# Fitting a nanobody to a YafQ family toxin

How does a binder grip a surface that mixes oily and charged groups? On this type II toxin-antitoxin system YafQ family toxin from Actinomycetota, the site spans helices and a strand, with hydrophobic side chains among lysines, arginines and acids. Covering them displaces water, so any polar group that gets buried needs a new partner.

Target sequence: MLRVAYTAKFQRDVKRLKKKHYDLGPLEALIDLVAQNTPEALEELRRRHNMHDLKGEWSGSRECHVANAGDWLVIWRDEDTFVIFQRTGSHDDLFR

Starting nanobody (VHH): EVQLVESGGGLVQAGGSLRLSCVASGIDISFNSLAWYRQPPGNERDWVATIFLRSTHYADSVKGRFTVSRDNAKNTLYLQMNSLEPEDTATYYCWDNLNEIWGQGTLVTVSS

Predicted structure:
């Protein structure tokens, strides 16, 4: 299990989603899944959350979907022994 | 004024337990990433545990013995420390990652 860190932007993103009345339970489950960093967890992220590597200014970061349907993304960066959660929200929030 | 204040430290024998508290004033910590760090005598601060929402993560050296939690109604972060060992002797600090604020620390001494 990796050490987990959260950027200030990620924390502010989560506060915004809570004010919009999002159910944060799926996000909590996704955070724990990413932190497991086992082959099984990575396969679940790929298959059920559409995990993939980002490019360009986000090179070195990964993205996945919090839920199977909908426009709720999470972006994080992997380091040697830890993961840093960078952003969460819609495509427009993150890439506009 | 914004501050974090730790309490609950003291002298305890090996195998004992302590519960630390960190009370925030001047800020609402309900959705902030919060952490406990500790600084053994003559050493650097080491990460102990992090909580964000209901997700918790621990350093390997304390896993299974320490539990981090929070009570948002009381604006308070906790650290339950069980099965204490002399190596756990340190000043314990709470950290609010969003606002980048440290508490002043509370000393825990574990005697053999």
């Amino acid at each position: 299990m990796l050490r987990v860190a959260y950027t200030a932007k990620f924390q502010r993103d989560v506060k915004r989603l809570k004010k919009k009345h999002y159910d944060l339970g799926p996000l909590e489950a996704l955070i724990d899944l990413v932190a497991q960093n086992t082959p099984e967890a990575l396969e679940e992220l790929r298959r059920r959350h559409n995990m993939h590597d980002l490019k360009g200014e986000w090179s070195g970061s990964r993205e996945c979907h919090v839920a199977n349907a909908g426009d709720w993304l999470v972006i994080w960066r992997d380091e040697d022994t830890f993961v840093i959660f960078q952003r969460t929200g819609s495509h427009d929030d993150l890439f506009r | 004024e914004v501050q974090l204040v730790e309490s609950g430290g003291g002298l305890v024998q090996a195998g004992g337990s302590l519960r630390l508290s960190c009370v925030a004033s001047g800020i609402d910590i309900s959705f902030n990433s919060l952490a406990w760090y500790r600084q053994p005598p003559g050493n650097e601060r080491d990460w102990v545990a992090t909580i964000f929402l209901r997700s918790t993560h621990y350093a390997d050296s304390v896993k299974g013995r320490f539990t981090v939690s929070r009570d948002n109604a009381k604006n308070t972060l906790y650290l339950q420390m069980n099965s204490l060992e002399p190596e756990d002797t340190a000043t314990y600090y709470c950290w609010d990652n969003l606002n980048e604020i440290w508490g002043q620390g509370t000393l825990v001494t574990v005697s053999s």

All structures and changes in binding here are computed from modelled interfaces, not measured. Residues are numbered sequentially along each chain, not by an antibody scheme. Every replacement is made in the binder, on the running best, which at first is the starting nanobody.

## Trial 1

Problem: His57 in CDR2 rests against the target's Val4. What does His57Arg do?

Solution: Computed binding goes down. Arg57 finds no lasting partner, and the binder's Tyr37 loses its hydrogen bond to target Arg3. Contacts with target Tyr6 and Lys15 also thin out, suggesting that the disturbance spreads beyond this position.

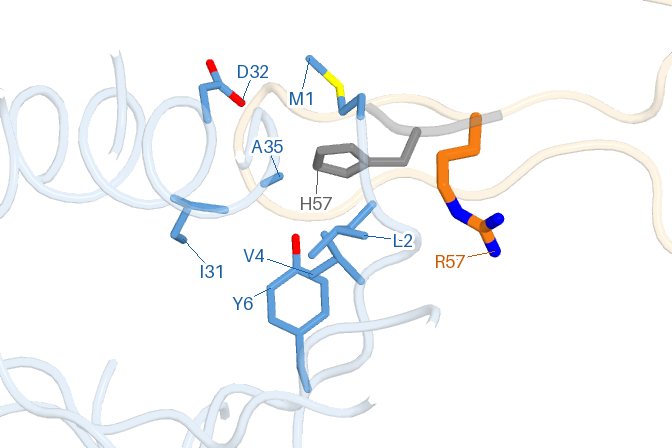
His57Arg near target Val4, Asp32 and Ala35, with the old side chain gray, the new one orange and target residues blue. Only one of the repeated predictions is pictured each time, with dashes for its possible hydrogen bonds; the discussion ignores those that don't recur across predictions.

## Trial 2

Problem: In CDR1, Phe31 lies against target Lys15 and Lys18, and Ser33 against Tyr6 and Gln11; His57 meets target Val4. How does Phe31Glu+Ser33Leu+His57Val fare?

Solution: It is expected to be a much weaker binder. Glu31 forms a salt bridge with Lys15 and Leu33 keeps serine's contacts, but Val57 only grazes Val4, and hydrogen bonds to target Arg3 and Asp32 disappear. An exposed salt bridge may be poor compensation, though no single replacement can be blamed.

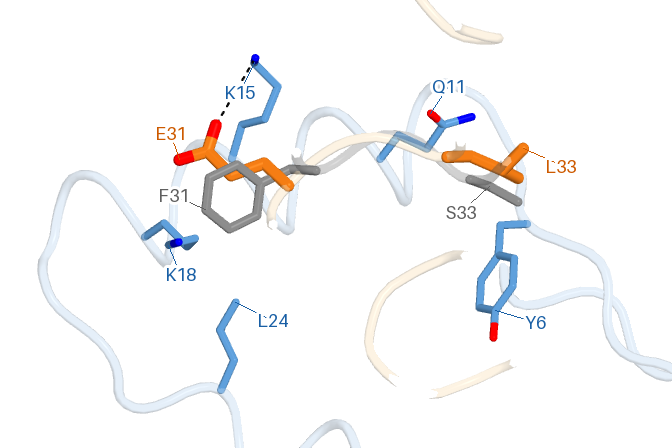
Phe31Glu and Ser33Leu beside target Tyr6, Gln11, Lys15 and Lys18.

## Trial 3

Problem: In CDR2, Phe52 nestles among target Tyr6, Phe10, Gln11, Val14 and Ile31, and Ser55 hydrogen-bonds to target Asp32. CDR3's Leu98 touches target Ala8 and Gln11. What follows from Phe52Leu+Ser55Glu+Leu98Ile?

Solution: The variant ranks far lower and cannot be placed reliably on the target. Leucine may underfill the ring's space, and glutamate may repel Asp32, but both are inferences.

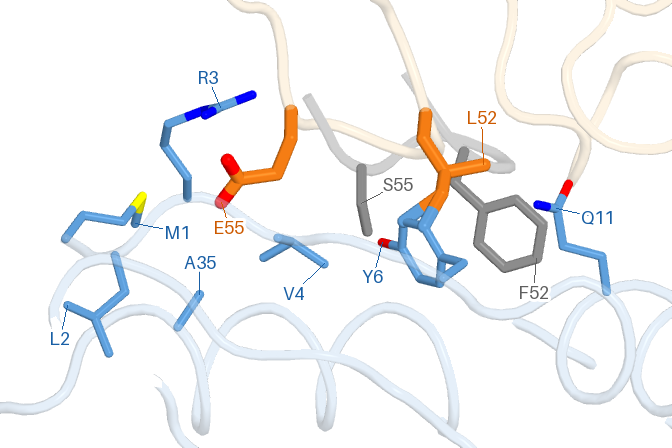
Phe52Leu and Ser55Glu with target Arg3, Val4, Tyr6 and Gln11.

## Trial 4

Problem: Asn97 in CDR3 hydrogen-bonds to the backbone of target Tyr6. What is the effect of Asn97Tyr?

Solution: It is expected to reduce affinity sharply. Tyr97 makes no persistent contact. A bulky ring probably cannot place its polar tip where the short amide reaches.

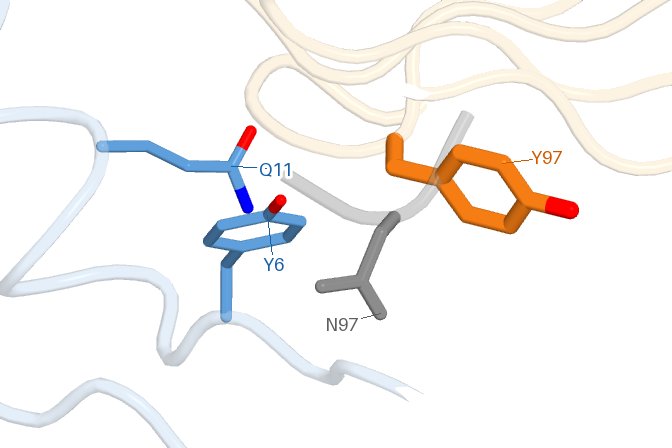
Asn97Tyr near target Tyr6 and Gln11.

## Trial 5

Problem: Asn32 in CDR1 hydrogen-bonds to target Lys15. In CDR2, Thr50 brushes target Val4 and Tyr6, while Leu53 sits against Val14, Leu24 and Glu28. Where does Asn32Leu+Thr50Arg+Leu53Met rank?

Solution: Far lower, with no dependable binding arrangement. A long, charged side chain at 50 might crowd the interface, but its effect cannot be separated from the others.

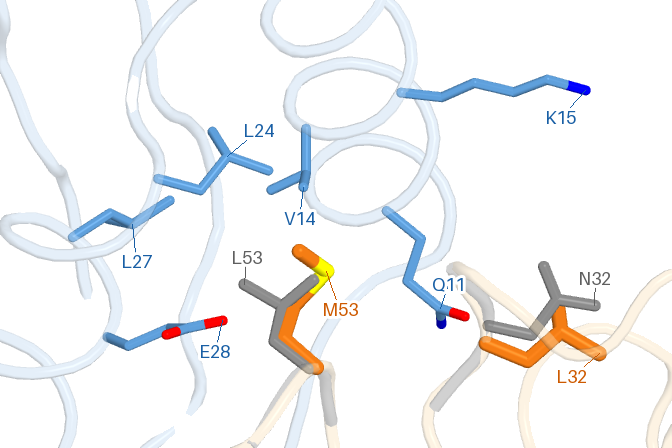
Leu53Met and Asn32Leu with target Val14, Lys15, Leu24 and Glu28.

## Trial 6

Problem: Asn32 bonds to target Lys15, Phe52 fills the patch around target Phe10, and His57 touches target Val4. What happens with Asn32Gln+Phe52Asn+His57Val?

Solution: Computed binding drops steeply, and the binder's position is uncertain. A small amide in place of the ring plausibly leaves hydrophobic surface uncovered, although the other replacements may contribute.

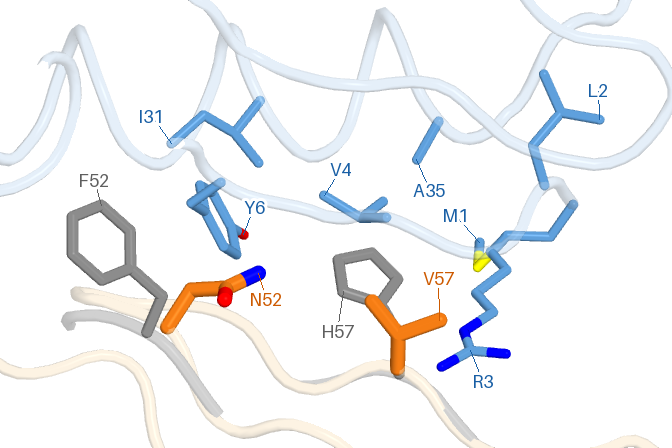
Phe52Asn and His57Val in an overlay with target Val4, Tyr6 and Ile31.

## Trial 7

Problem: Ser30 in CDR1 has no regular contact with the target. What does Ser30Thr change?

Solution: It is expected to enhance affinity and becomes the running best. Thr30 also stays clear of the target, and the binder's Asn32 loses its bond to target Lys15, so the contacts do not explain the gain.

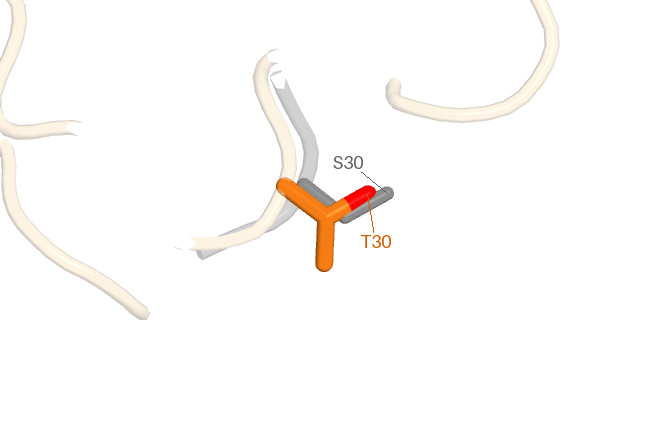
Ser30Thr, with no target residue close enough to be drawn.

## Trial 8

Problem: Phe31 covers target Lys15 and Lys18, Ser55 now bonds to target Asp32 and the Glu28 backbone, and Asn97 holds the target's Tyr6 backbone. How does Phe31Trp+Ser55Ile+Asn97Phe compare?

Solution: It ranks much lower. Trp31 keeps both lysine contacts and Ile55 leans on target Glu28 and Ile31, but Phe97 only skims target Gln11. The hydrogen bonds from 55 and 97 are gone. Trial 4 makes the ring at 97 a likely contributor.

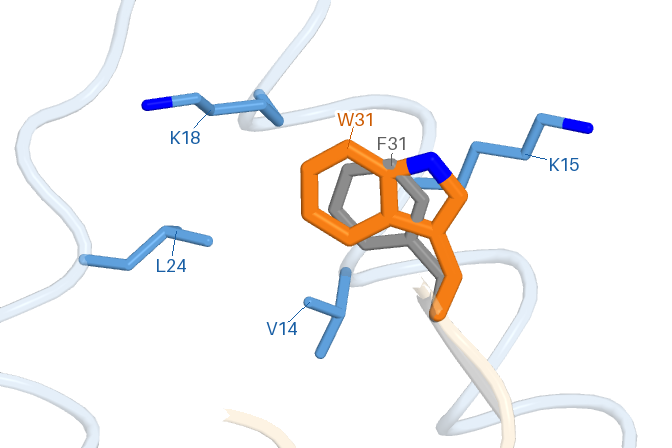
Phe31Trp beside target Val14, Lys15, Lys18 and Leu24.

## Trial 9

Problem: Phe52 occupies the target's hydrophobic patch, and Ser55 and His57 both bond to target Asp32, with His57 also touching Val4 and Ala35. What comes of Phe52Val+Ser55Arg+His57Ser?

Solution: The variant is expected to be a far weaker binder, and no trustworthy complex emerges. Valine is hydrophobic but perhaps too short to stand in for the ring; this combination cannot settle that.

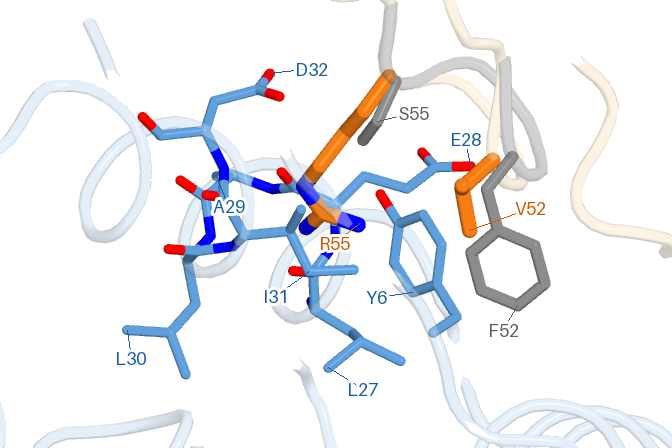
Ser55Arg and Phe52Val in an overlay with target Tyr6, Glu28, Ile31 and Asp32.

## Trial 10

Problem: Asn32 now just brushes target Gln11, and Ser33 touches target Tyr6 while its backbone bonds to Gln11. His57 meets target Val4, Asp32 and Ala35. What does Asn32Ser+Ser33Ala+His57Glu do?

Solution: Computed binding goes up, and all three replacements enter the running best. Ser32 and Ala33 keep their predecessors' contacts. Glu57 lies against target Arg3 and Val4 and hydrogen-bonds to the backbone of both, while the backbone of binder Leu98 gains a bond to Gln11. A firmer hold on the strand may explain the gain, but the credit belongs to the set.

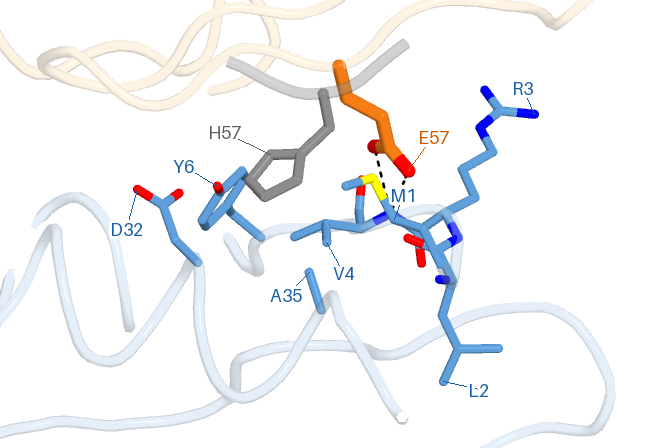
His57Glu near target Arg3, Val4 and Asp32.

## Trial 11

Problem: Phe31 lies across target Val14, Lys15 and Lys18, while Glu57 and Asn97 bond to the backbone of the target's strand. How does Phe31Tyr+Glu57Lys+Asn97Ser fare?

Solution: It ranks about level, so the running best stands. Tyr31 still covers the lysines, and Ser97 bonds to target Gln11. Lys57 touches target Met1, Val4 and Ala35 and forms a salt bridge with Asp32. These new partners may offset the lost backbone bonds, suggesting that 57 can accommodate either charge.

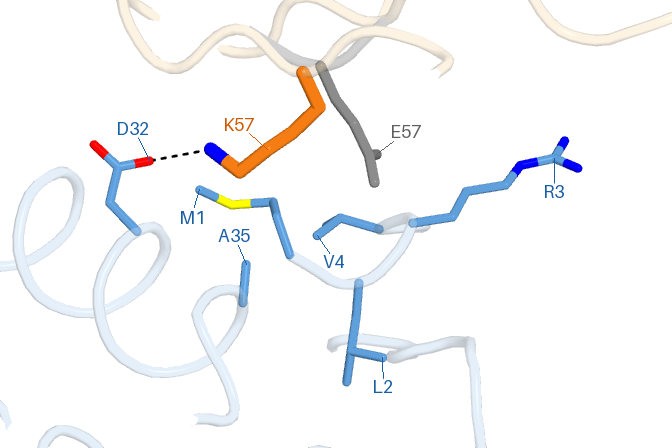
Glu57Lys among target Met1, Val4, Asp32 and Ala35.

## Trial 12

Problem: Phe31 covers target Val14, Lys15 and Lys18, Ala33 meets target Tyr6 and Gln11, and Phe52 sits in the patch around target Phe10. What results from Phe31Gln+Ala33Ile+Phe52Leu?

Solution: Computed binding falls a long way, and the binder shifts. Gln31 bonds to target Lys18, Asp23 and the Leu24 backbone, Ile33 touches only Gln11, and Leu52 lacks the ring's contacts with target Val14 and Ile31. The new hydrogen bonds apparently cannot repay the lost hydrophobic fit.

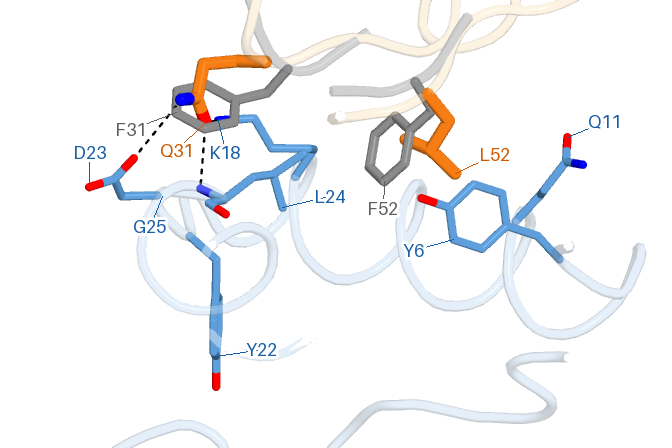
Phe31Gln and Phe52Leu in an overlay with target Tyr6, Gln11, Lys18, Asp23 and Leu24.

## Trial 13

Problem: With Phe31 resting on target Val14, Lys15 and Lys18, what does Phe31Gln do alone?

Solution: It is expected to reduce affinity greatly. Gln31 touches only Lys15, and the binder's Phe52 loses target Ile31. Lysine has a hydrocarbon stem beneath its charge, and these stems probably suit a hydrophobic partner better than an amide.

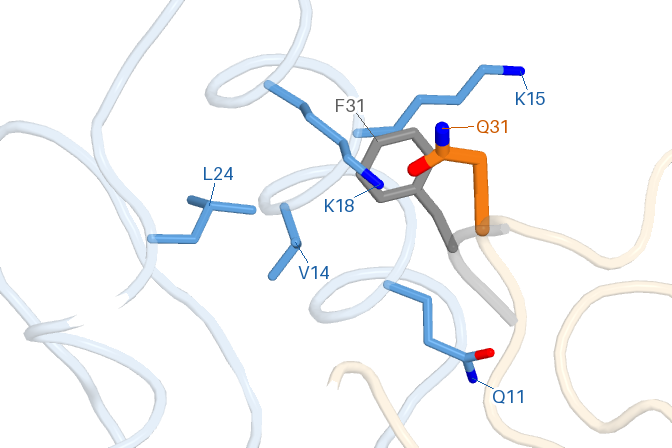
Phe31Gln beside target Val14, Lys15 and Lys18.

## Trial 14

Problem: Phe52 contacts the patch around target Phe10, Ser55 bonds to target Asp32, and Asn97 to the target's Tyr6 backbone. Where does Phe52Gln+Ser55Tyr+Asn97Thr rank?

Solution: Much lower, and the binder docks differently. Gln52 moves to target Arg3 and Val4, Tyr55 lies on Arg3, and Thr97 has no stable partner. Losing the ring may release the binder from its seat, though its role is not isolated.

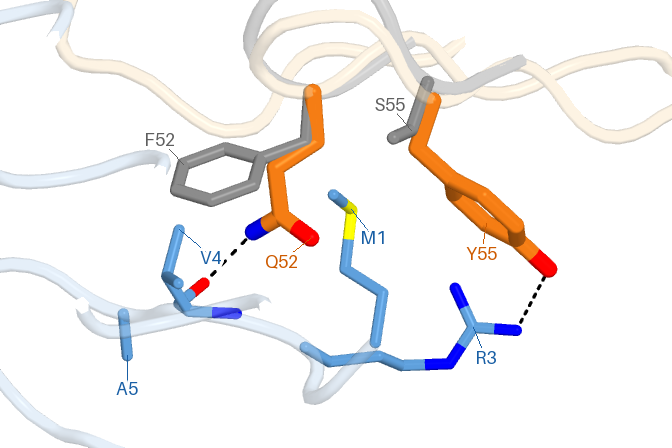
Phe52Gln and Ser55Tyr in an overlay with target Met1, Arg3, Val4 and Ala5.

## Trial 15

Problem: Phe31 rests on target Val14, Lys15 and Lys18, while Ser55 and Asn97 bond to target Asp32 and the Tyr6 backbone, respectively. What is the effect of Phe31Leu+Ser55Arg+Asn97Asp?

Solution: Computed binding is essentially unchanged, and the set is not kept. Leu31 retains both lysines, consistent with a need for hydrophobic cover. Arg55 forms a salt bridge with Asp32 and touches target Val4 and Ile31, while Asp97 bonds to target Gln11. Losses elsewhere, including Glu57's bond to the target's Arg3 backbone, may cancel any gains.

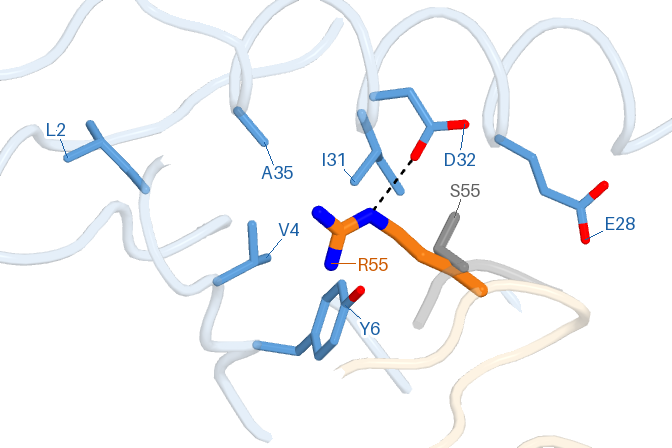
Ser55Arg near target Val4, Ile31 and Asp32.

## Trial 16

Problem: Arg54 in CDR2 leans on target Glu28. What does Arg54Lys do?

Solution: It ranks about the same, and arginine stays. Lys54 also lies against Glu28 and bonds to it through its own backbone. Either long, basic side chain seems to suit this acidic neighbour.

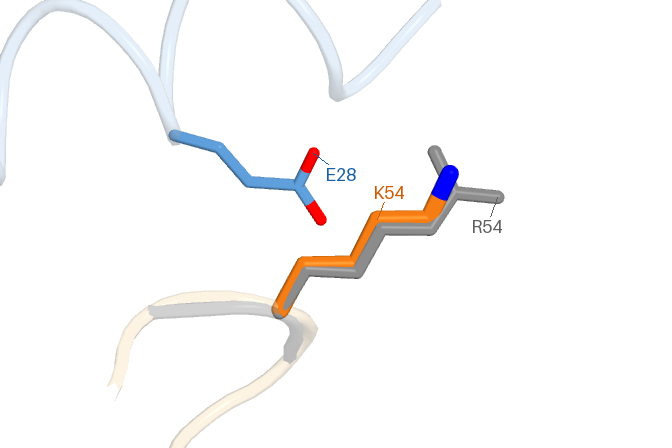
Arg54Lys beside target Glu28.

## Trial 17

Problem: Glu57 bonds to the backbone of target Arg3 and Val4, and Asn97 to that of target Tyr6. How does Glu57Asp+Asn97Asp compare?

Solution: It is expected to be a much weaker binder and adopts another orientation. Asp57 has no consistent contact, and Asp97's backbone bonds to target Lys15. Since Asp97 is tolerated in trial 15, the likelier cause is that aspartate at 57 is too short to reach the strand.

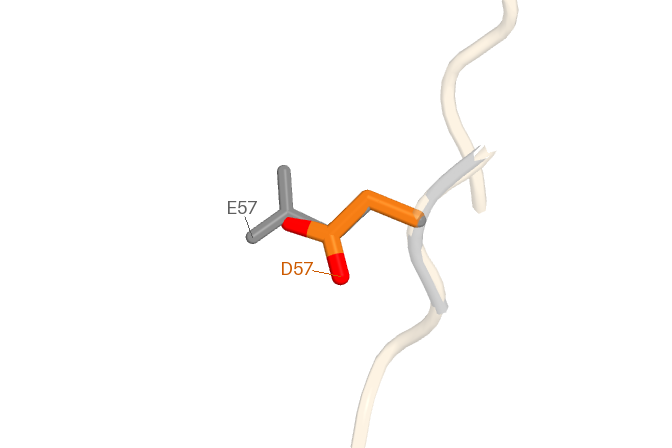
Glu57Asp in an overlay, with no target residue close enough to be drawn.

## Trial 18

Problem: Ser55 hydrogen-bonds to target Asp32, whereas Glu100 in CDR3 makes no sustained contact. What follows from Ser55Arg+Glu100Ser?

Solution: The pair is expected to enhance affinity and joins the running best. Arg55 lies along target Val4 and Ile31 and forms a salt bridge with Asp32; Ser100 stays out of contact. The binder's Phe52 loses Ile31, and Glu57 loses its bond to the target's Arg3 backbone. Arginine's oily stem and charged tip suit this spot, but removing Glu100's charge may matter too.

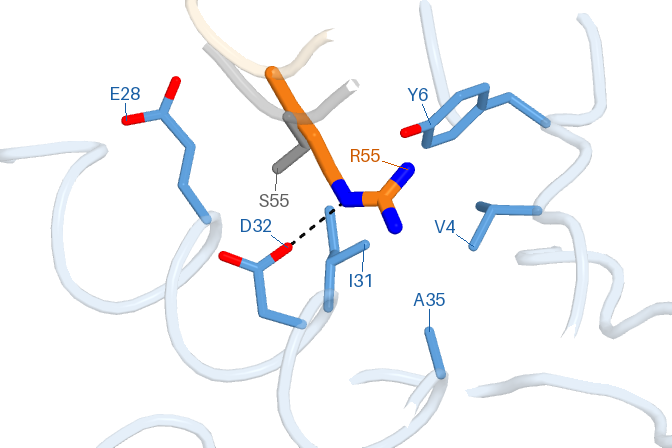
Ser55Arg with target Val4, Glu28, Ile31 and Asp32.

## Trial 19

Problem: Asn97 still bonds to the backbone of target Tyr6. What does Asn97Asp do alone?

Solution: Computed binding holds steady, and asparagine stays. Asp97 bonds to target Gln11 instead, apparently an even trade. This supports Asp57 as the main cause in trial 17.

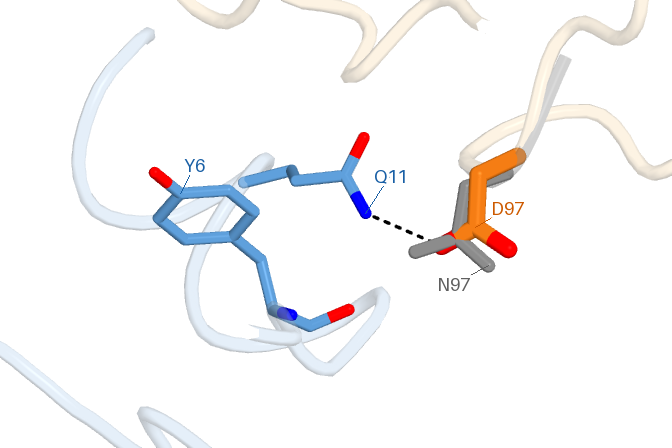
Asn97Asp near target Tyr6 and Gln11.

## What the target wants

The best design overall comes from trial 18 and carries Ser30Thr+Asn32Ser+Ser33Ala+Ser55Arg+His57Glu+Glu100Ser. It ranks far higher than the start, and its interface is predicted with confidence.

Final sequence: EVQLVESGGGLVQAGGSLRLSCVASGIDITFSALAWYRQPPGNERDWVATIFLRRTEYADSVKGRFTVSRDNAKNTLYLQMNSLEPEDTATYYCWDNLNSIWGQGTLVTVSS

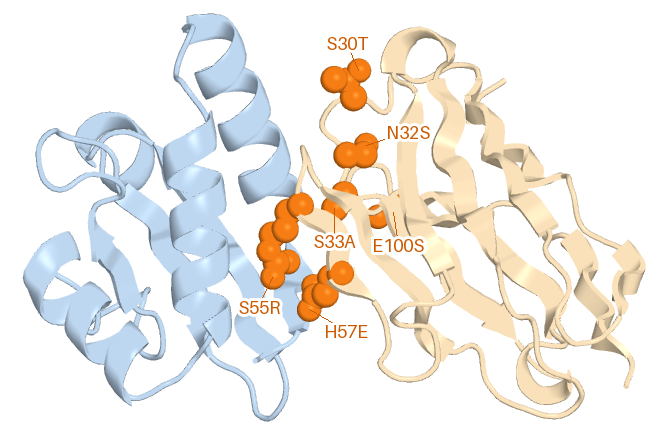
The final complex, with the target pale blue, the binder pale orange and side chains that differ from the start as orange spheres.

The predictions favor a hydrophobic centre. The binder's Phe52 sits against target Tyr6, Phe10, Gln11 and Val14, with Leu53 alongside on target Val14, Leu24 and Glu28. Every variant lacking Phe52 ranks far lower, although each carries other replacements. Position 31 needs hydrophobic cover for the target's Lys15 and Lys18 stems: phenylalanine serves, and tyrosine and leucine are tolerated in combinations.

Around this centre, the predictions favor long, basic side chains at 54 and 55, facing target Glu28 and Asp32. Position 57 suits glutamate reaching the strand backbone, or possibly lysine reaching Asp32. Position 97 suits a small polar residue bonding to the target's Tyr6 backbone or Gln11. The binder's Ala33 and Leu98 hold Gln11 through backbone hydrogen bonds, and its framework Tyr37 and Trp47 meet target Arg3.

The predictions argue against glutamine at 31, a bulky ring at 97, arginine and probably aspartate at 57, and smaller or polar substitutes for Phe52.